# Redesigning a minibinder against a Geothrix DUF1579 protein

The target is a DUF1579 domain-containing protein from Geothrix.

Target sequence: MRRVLPLLLPVMLGAMSPADRTPEQRQFDFWVGDWEVRDAKGQRLGHNRVVALLDGAVLQEHWQGSQGGSGTSLNAYLPARKAWRQCWVDAKGGSLDLMGGLEGASMVLRGTTEGPKGRLLERITWTPLPDGRVRQLWEQSPDSGATWTVSFDGYYSRVKP

Starting binder sequence: DIKDGYDFEGMTKQEKIRYMFEKYAAAVREKAGDLYTREELEEFARLPLAHMFGPDALEELRR

Folding the sequences together gives this model.
């Protein structure tokens, strides 16, 4: 009988090895890393460290705005919901709960907050770019999704190999 | 050199918050005209401004 040689899976730069995770659990791996975040004009917006926890089942974000904002989030694929969930919190109890999944190559998560005219829709889109950056686009709709306005547009560049 | 970048050099924190808010407000007004008051636009921006500048950013803007 012939033994089958194990194939060595490539180790992705800035990501955990995906050996035992589901395909869905790997969908957000492109966000893992140590990142400097700038707008399209080069203005520094902050630094984000995204680490894999629980053998890659959970991603934890550590955001530090260059002008003083900070917060953390936990991100996971929920098989029972067939969706990704993010729970974001900051140091003063500001929070954002989001759900969603892949739309094409982008991770798109949605939620709501309360505003002066009722619910404010929140939409955040992470797009891996061909040059190895990640774009994070945050949009809000005060009119139930009829119009969307950008409130944050950040480009992630890795700070470590 | 930050020749084409805009890094807020020479601006106070309040001036930086105001700059970012005014960009957001202009973008909303382009789509919605005068549908929202300034105060409403400020509250829409509360969480994104806190993300960039800290949880008291809107109150700092209003000082």
């Amino acid at each position: 009988m012939r033994r089958v040689l194990p194939l060595l899976l490539p180790v992705m730069l800035g990501a955990m090895s995906p050996a035992d995770r589901t395909p869905e659990q790997r969908q957000f791996d492109f966000w893992v890393g140590d990142w400097e975040v700038r707008d399209a004009k080069g203005q520094r917006l902050g630094h984000n460290r995204v680490v894999a926890l629980l053998d890659g089942a959970v991603l934890q974000e550590h955001w530090q705005g260059s002008q003083g904002g900070s917060g953390t989030s936990l991100n996971a694929y929920l098989p029972a919901r067939k969706a990704w969930r993010q729970c974001w919190v900051d140091a003063k109890g500001g929070s954002l709960d989001l759900m969603g999944g892949l739309e094409g190559a982008s991770m798109v998560l949605r939620g709501t907050t309360e505003g002066p005219k009722g619910r404010l829709l929140e939409r955040i889109t992470w797009t891996p770019l061909p040059d190895g950056r990640v774009r994070q686009l945050w949009e809000q709709s005060p009119d139930s999704g009829a119009t969307w306005t950008v409130s944050f547009d950040g480009y992630y560049s890795r700070v470590k190999p | 050199d930050i020749k084409d970048g805009y890094d807020f050099e020479g601006m106070t924190k309040q001036e930086k918050i105001r700059y970012m808010f005014e960009k957001y407000a202009a973008a909303v007004r382009e789509k919605a005209g005068d549908l929202y008051t300034r105060e409403e636009l400020e509250e829409f921006a509360r969480l994104p401004l806190a993300h960039m500048f800290g949880p008291d950013a809107l109150e700092e803007l209003r000082r």

Every structure and every effect on binding described here is a computer prediction, not a measurement.

## Design 1: H51F

Introduced into the starting binder, H51F boosts predicted binding. In helix 2, both side chains nestle among the target's W63, W88, W138 and F152, and the backbone keeps its hydrogen bond to W63. Phenylalanine probably suits this aromatic cluster because it has no polar ring nitrogens to bury. Although the binder's F8 loses a backbone hydrogen bond to target Q43, this becomes the best design so far.

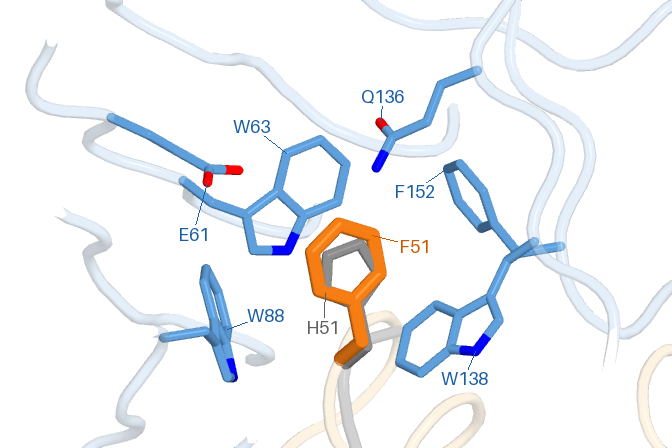
H51F beside target W63, W88, W138 and F152, with the old side chain gray, the new one orange and target residues blue. Dashes in these pictures mark polar contacts in a single prediction; the text goes by what most predictions agree on, which may be fewer bonds.

## Design 2: M52A

With M52A, the binder's modelled affinity falls sharply. Methionine in helix 2 rests against target F152, which alanine no longer reaches. A backbone hydrogen bond with target G69 appears, but seems a poor exchange for that hydrophobic contact. M52 stays.

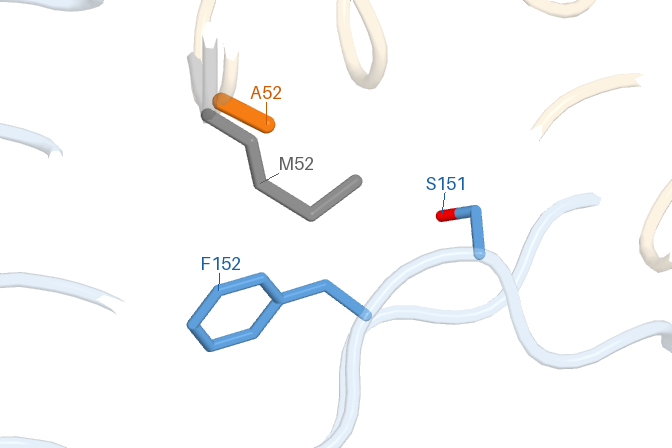
M52A near target S151 and F152.

## Design 3: G54S+D56L

For G54S+D56L, the predicted change in binding is a large decrease. In the loop after helix 2, G54 only grazes target G68 and G69, while D56 forms a salt bridge with target K92. The variant cannot be placed reliably on the target. Serine may restrict the loop, and leucine cannot pair with lysine, but their effects cannot be separated. Neither is kept.

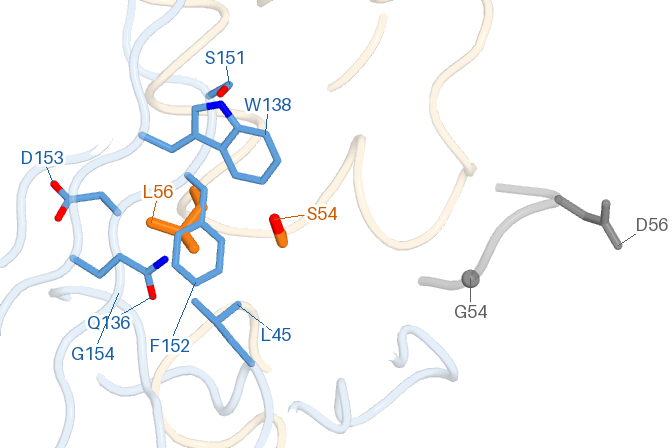
G54S+D56L overlaid on the earlier design's pose, with target residues including L45, W138 and F152.

## Design 4: Y24F

Consider Y24F, which is predicted to make binding much worse. Y24, in helix 1, lies against the target's strand residues T149 and S151. Removing just its hydroxyl leaves the binding orientation uncertain. That group may matter beside these polar residues, though the contacts do not establish why. Tyrosine stays.

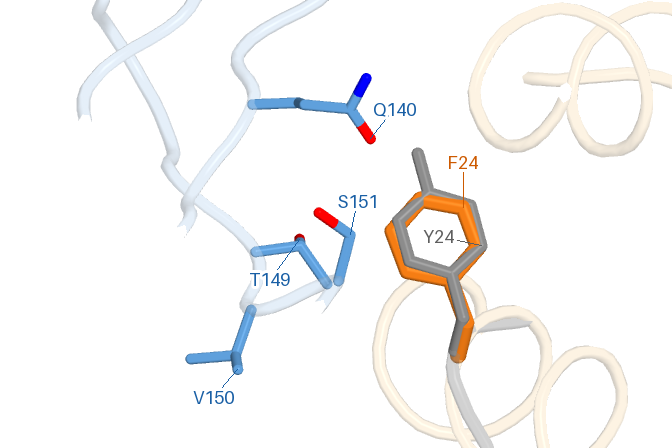
Y24F overlaid on the earlier design's pose, near target Q140, T149 and S151.

## Design 5: M52Y

Swapped into the best design so far, M52Y greatly impairs predicted binding. Tyrosine meets target L45 instead of F152 and makes the backbone hydrogen bond with target G69. Elsewhere, the binder's K16 gains a hydrogen bond to target Q67 as its K13 loses one. Alanine and tyrosine both give up F152, suggesting that methionine's length and flexibility suit that contact. M52 is retained.

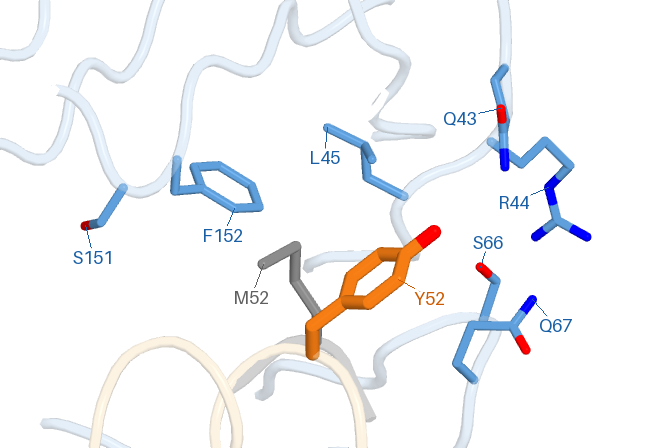
M52Y among target residues including L45, Q67 and F152.

## Design 6: K16V

When the binder takes K16V, its computed affinity falls. The long lysine in helix 1 lies along target Q67, which valine scarcely reaches. Lost reach is a plausible cause, and valine is also less comfortable in a helix. The substitution is dropped.

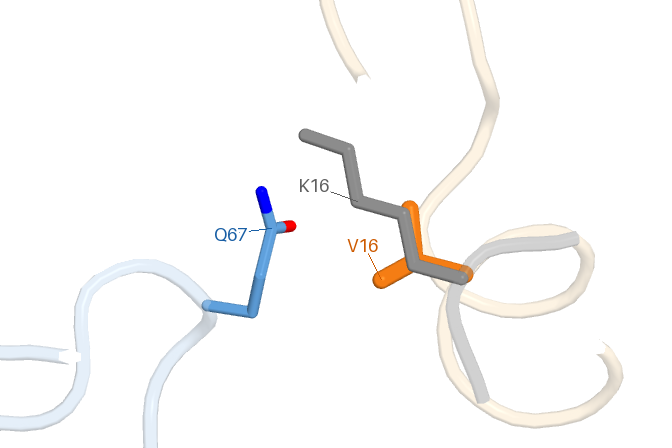
K16V beside target Q67.

## Design 7: D1K+K31I

The predicted effect of D1K+K31I is a large loss of binding. D1, at the binder's N-terminus, has no lasting contact with the target. K31, in helix 1, touches target T147 and hydrogen-bonds to the backbone of W148, a bond isoleucine's side chain cannot make. K31I is therefore the likelier cause, but it is not tested alone and the variant has no dependable docked structure. Neither substitution goes forward.

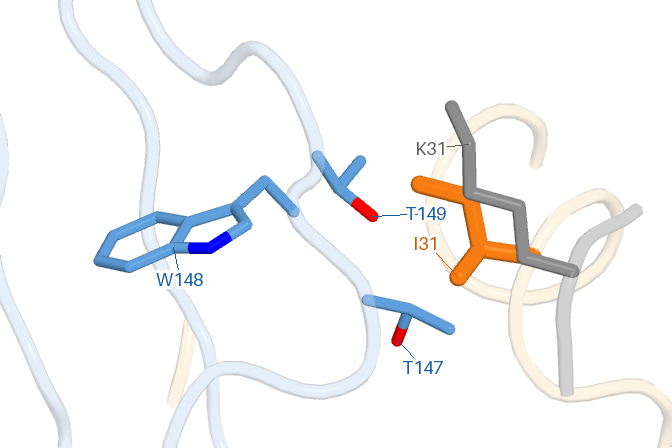
K31I overlaid on the earlier design's pose, near target T147, W148 and T149.

## Design 8: Y24H

Take Y24H, which is expected to weaken binding greatly. Histidine keeps the contact with target S151 but loses T149, and the binder shifts on the target. Phenylalanine offers a similar ring and histidine offers polarity, yet neither replaces tyrosine. The position seems to need both the ring and the hydroxyl at its tip, so Y24 stays.

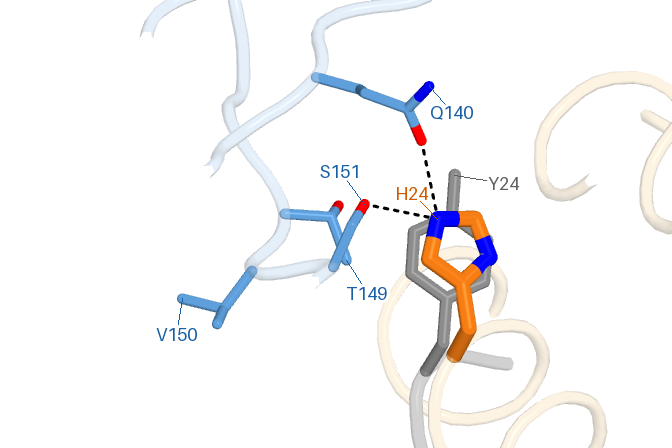
Y24H near target Q140, T149 and S151.

## Design 9: L47T

Placed in the best design so far, L47T impairs modelled binding. From helix 2, leucine spans target L96 and W138, whereas threonine touches only W138. The shorter, more polar side chain probably covers this hydrophobic patch less well. Leucine is kept.

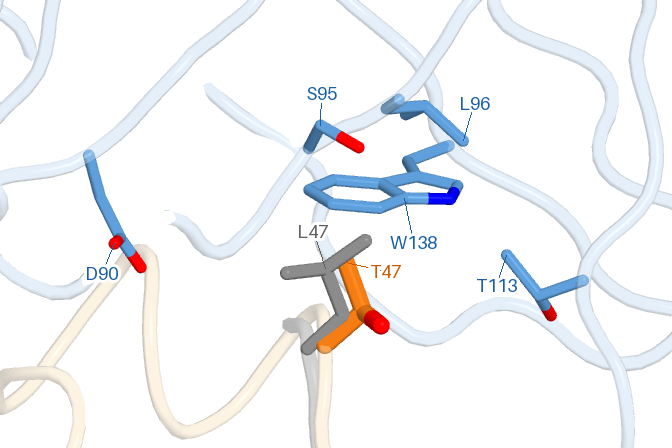
L47T with target residues including L96 and W138.

## Design 10: F8W

With F8W, the binder's predicted affinity rises. Both residues sit in the N-terminal loop and lean on target Q43. The larger indole may cover more of the glutamine, but no new contact explains the gain. The best design so far now carries F8W+H51F.

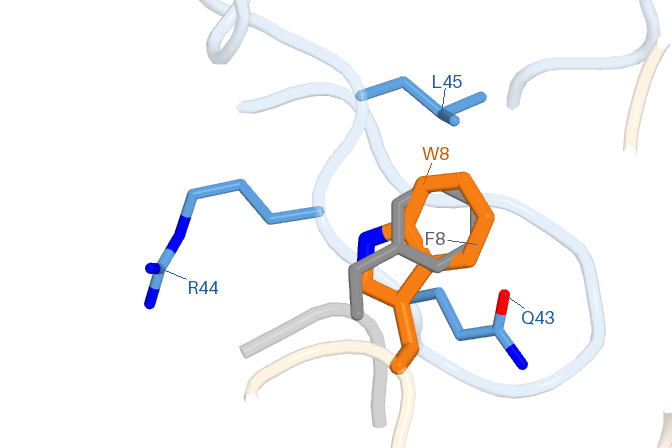
F8W beside target Q43, R44 and L45.

## Design 11: E40M

For E40M, the computed change in binding is a steep decrease. Methionine in helix 2 still touches the target's loop residues P116 and K117, but lacks glutamate's salt bridge with K117. The binder's Y36 also loses contact with K117, while its Y24 gains a hydrogen bond to target Q140. An acidic residue may suit the lysine's surroundings better than a hydrophobic one, although this does not show that the bridge itself is required. E40 remains.

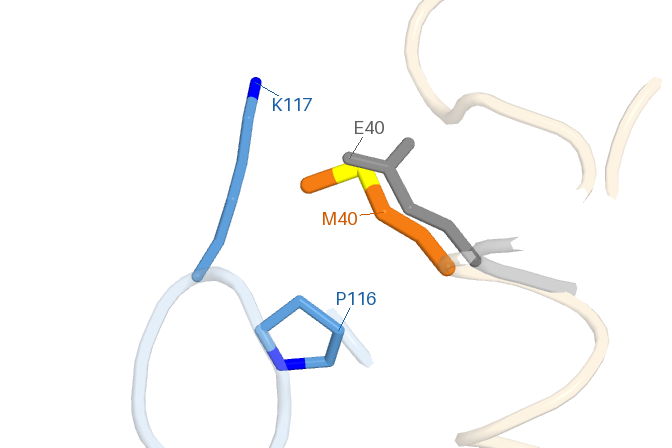
E40M beside target P116 and K117.

## Design 12: F44S+F51E

Consider F44S+F51E, which is predicted to worsen binding severely. In helix 2, F44 covers target P116, L120 and P142 and makes a backbone hydrogen bond to Q140, while F51 occupies the target's aromatic cluster. No trustworthy complex emerges for the variant. Serine removes hydrophobic bulk and glutamate brings charge to a nonpolar site, so either could be responsible. Both are discarded.

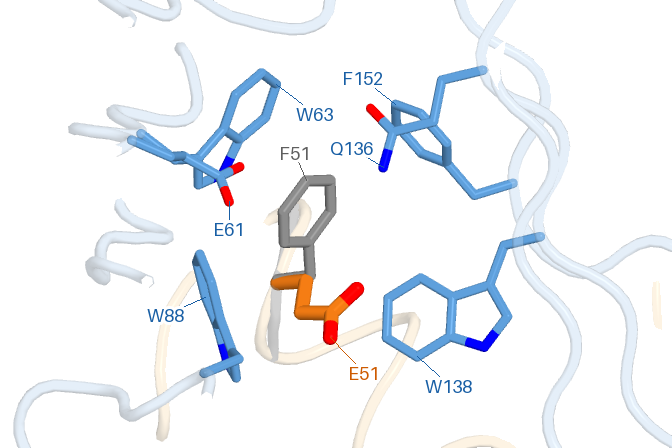
F51E overlaid on the earlier design's pose, among target W63, W88, W138 and F152.

## Design 13: P48I

Introduced into the best design so far, P48I sharply reduces predicted binding. This helix 2 proline fits against target W138, Q140 and S151, and with isoleucine the binder's placement becomes unreliable. Proline's compact ring may fit where a branched side chain cannot, or may shape the helix to present its neighbors. P48 stays.

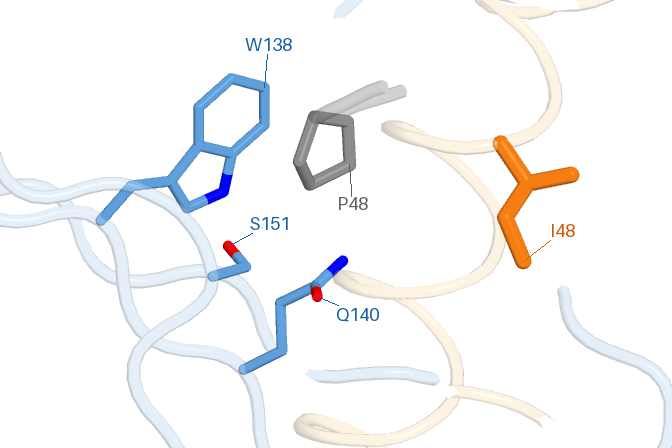
P48I overlaid on the earlier design's pose, near target W138, Q140 and S151.

## Design 14: K31I+P55Q

When the binder takes K31I+P55Q, its modelled affinity drops steeply. Beforehand, K31 hydrogen-bonds to the backbone of target W148, and P55, in the loop after helix 2, rests against target K92. Afterward, the docking is too uncertain to assign contacts. Both variants containing K31I fare poorly, which casts suspicion on isoleucine, but losing proline's rigidity could also contribute. Neither substitution is kept.

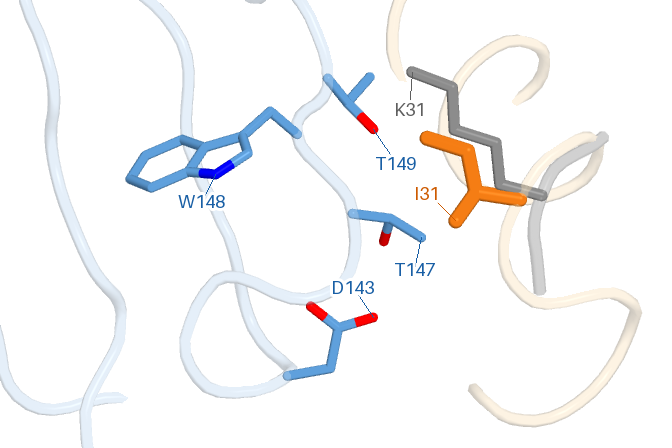
K31I overlaid on the earlier design's pose, near target D143, T147, W148 and T149.

## Design 15: A32H+F44M

The predicted effect of A32H+F44M is an increase in binding. In helix 1, A32 has no stable target contact, whereas histidine reaches target D143 and hydrogen-bonds to T147. M44 preserves phenylalanine's contacts with target P116, L120 and P142, along with the backbone hydrogen bond to Q140.

Elsewhere, the binder's Y6 gains contacts with target K41 and Q43, and its Y24 hydrogen-bonds to target Q140. The binder's K31 loses its bond to target W148, so that bond appears dispensable here, and its E40 no longer lies against target K117, though their salt bridge remains. Histidine's polar contacts are an appealing explanation, but neither substitution is tested alone. Both join the best design so far.

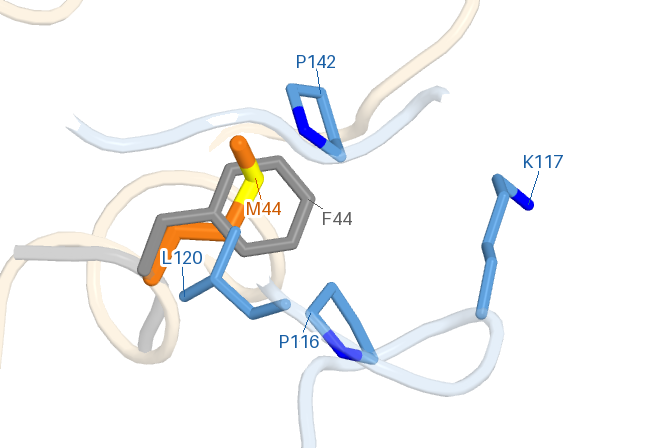
F44M among target P116, K117, L120 and P142.

## Design 16: K3S+Y6F

Take K3S+Y6F, which is expected to leave binding about the same. Both positions lie in the N-terminal loop, and position 3 makes no persistent target contact as either residue. F6 still touches target Q43 but loses tyrosine's contact with K41 and hydrogen bond to D39. These interactions seem to add little, perhaps because water competes for such polar groups. The pair is not carried forward.

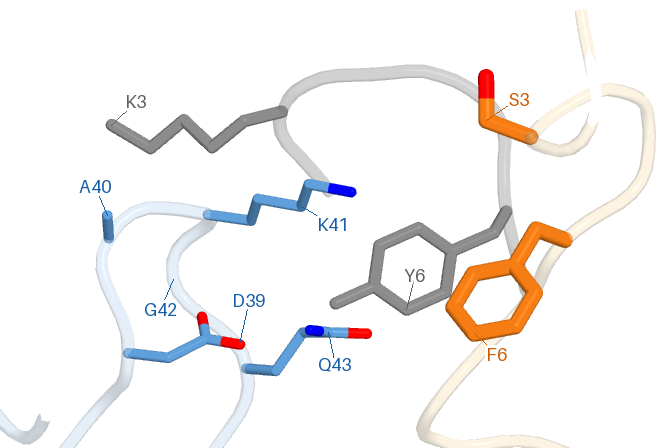
K3S+Y6F with target residues including D39, K41 and Q43.

## Design 17: Y6F+E40D

Swapped into the best design so far, Y6F+E40D leaves predicted binding essentially unchanged. F6 again keeps only target Q43. The shorter D40 touches target P116 but makes no salt bridge with K117, and the binder's Y36 loses its contact with P116. The bridge thus appears unnecessary in this setting. Compared with E40M, this hints that negative charge or polarity matters more than direct pairing, though the two backgrounds differ. Neither substitution is adopted.

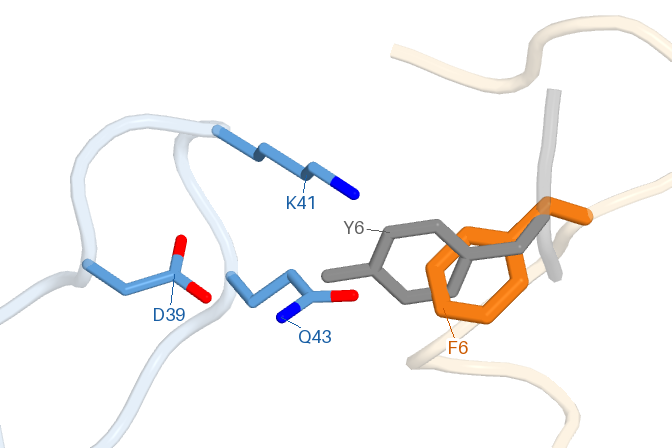
Y6F near target D39, K41 and Q43.

## The best design overall

Design 15 is the best overall. It carries F8W+A32H+F44M+H51F and is predicted to bind far better than the starting binder, with a confidently modelled interface.

Final binder sequence: DIKDGYDWEGMTKQEKIRYMFEKYAAAVREKHGDLYTREELEEMARLPLAFMFGPDALEELRR

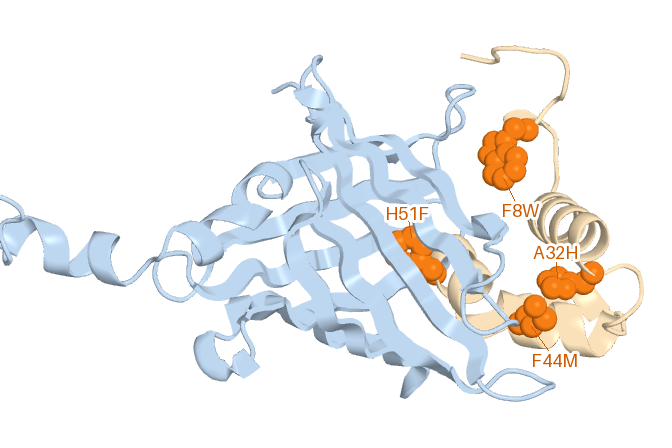
The final complex, with the target pale blue, the binder pale orange and the side chains that differ from the start as orange spheres.

## What this target wants from a binder

The predictions favor a hydrophobic face on binder helix 2. Phenylalanine suits position 51, among target W63, W88, W138 and F152. Around it, they favor methionine at 52 against target F152, and proline at 48 and leucine at 47 against target W138. Position 44, facing target P116, L120 and P142, accommodates phenylalanine or methionine. An acidic residue is preferred at 40, even without a salt bridge.

On helix 1, the predictions favor tyrosine at 24, beside target Q140, T149 and S151, and a long side chain such as lysine at 16, beside target Q67. Histidine at 32, reaching target D143 and T147, is favored together with M44. In the N-terminal loop, tryptophan is preferred at 8, while positions 3 and 6 appear more tolerant.

The predictions argue against replacing the binder's Y24, P48 or M52, shortening its K16 or L47, or putting methionine at 40. They also disfavor K31I, F44S, F51E and the substitutions at binder positions 54 to 56, although these appear only in pairs and their individual costs remain unknown.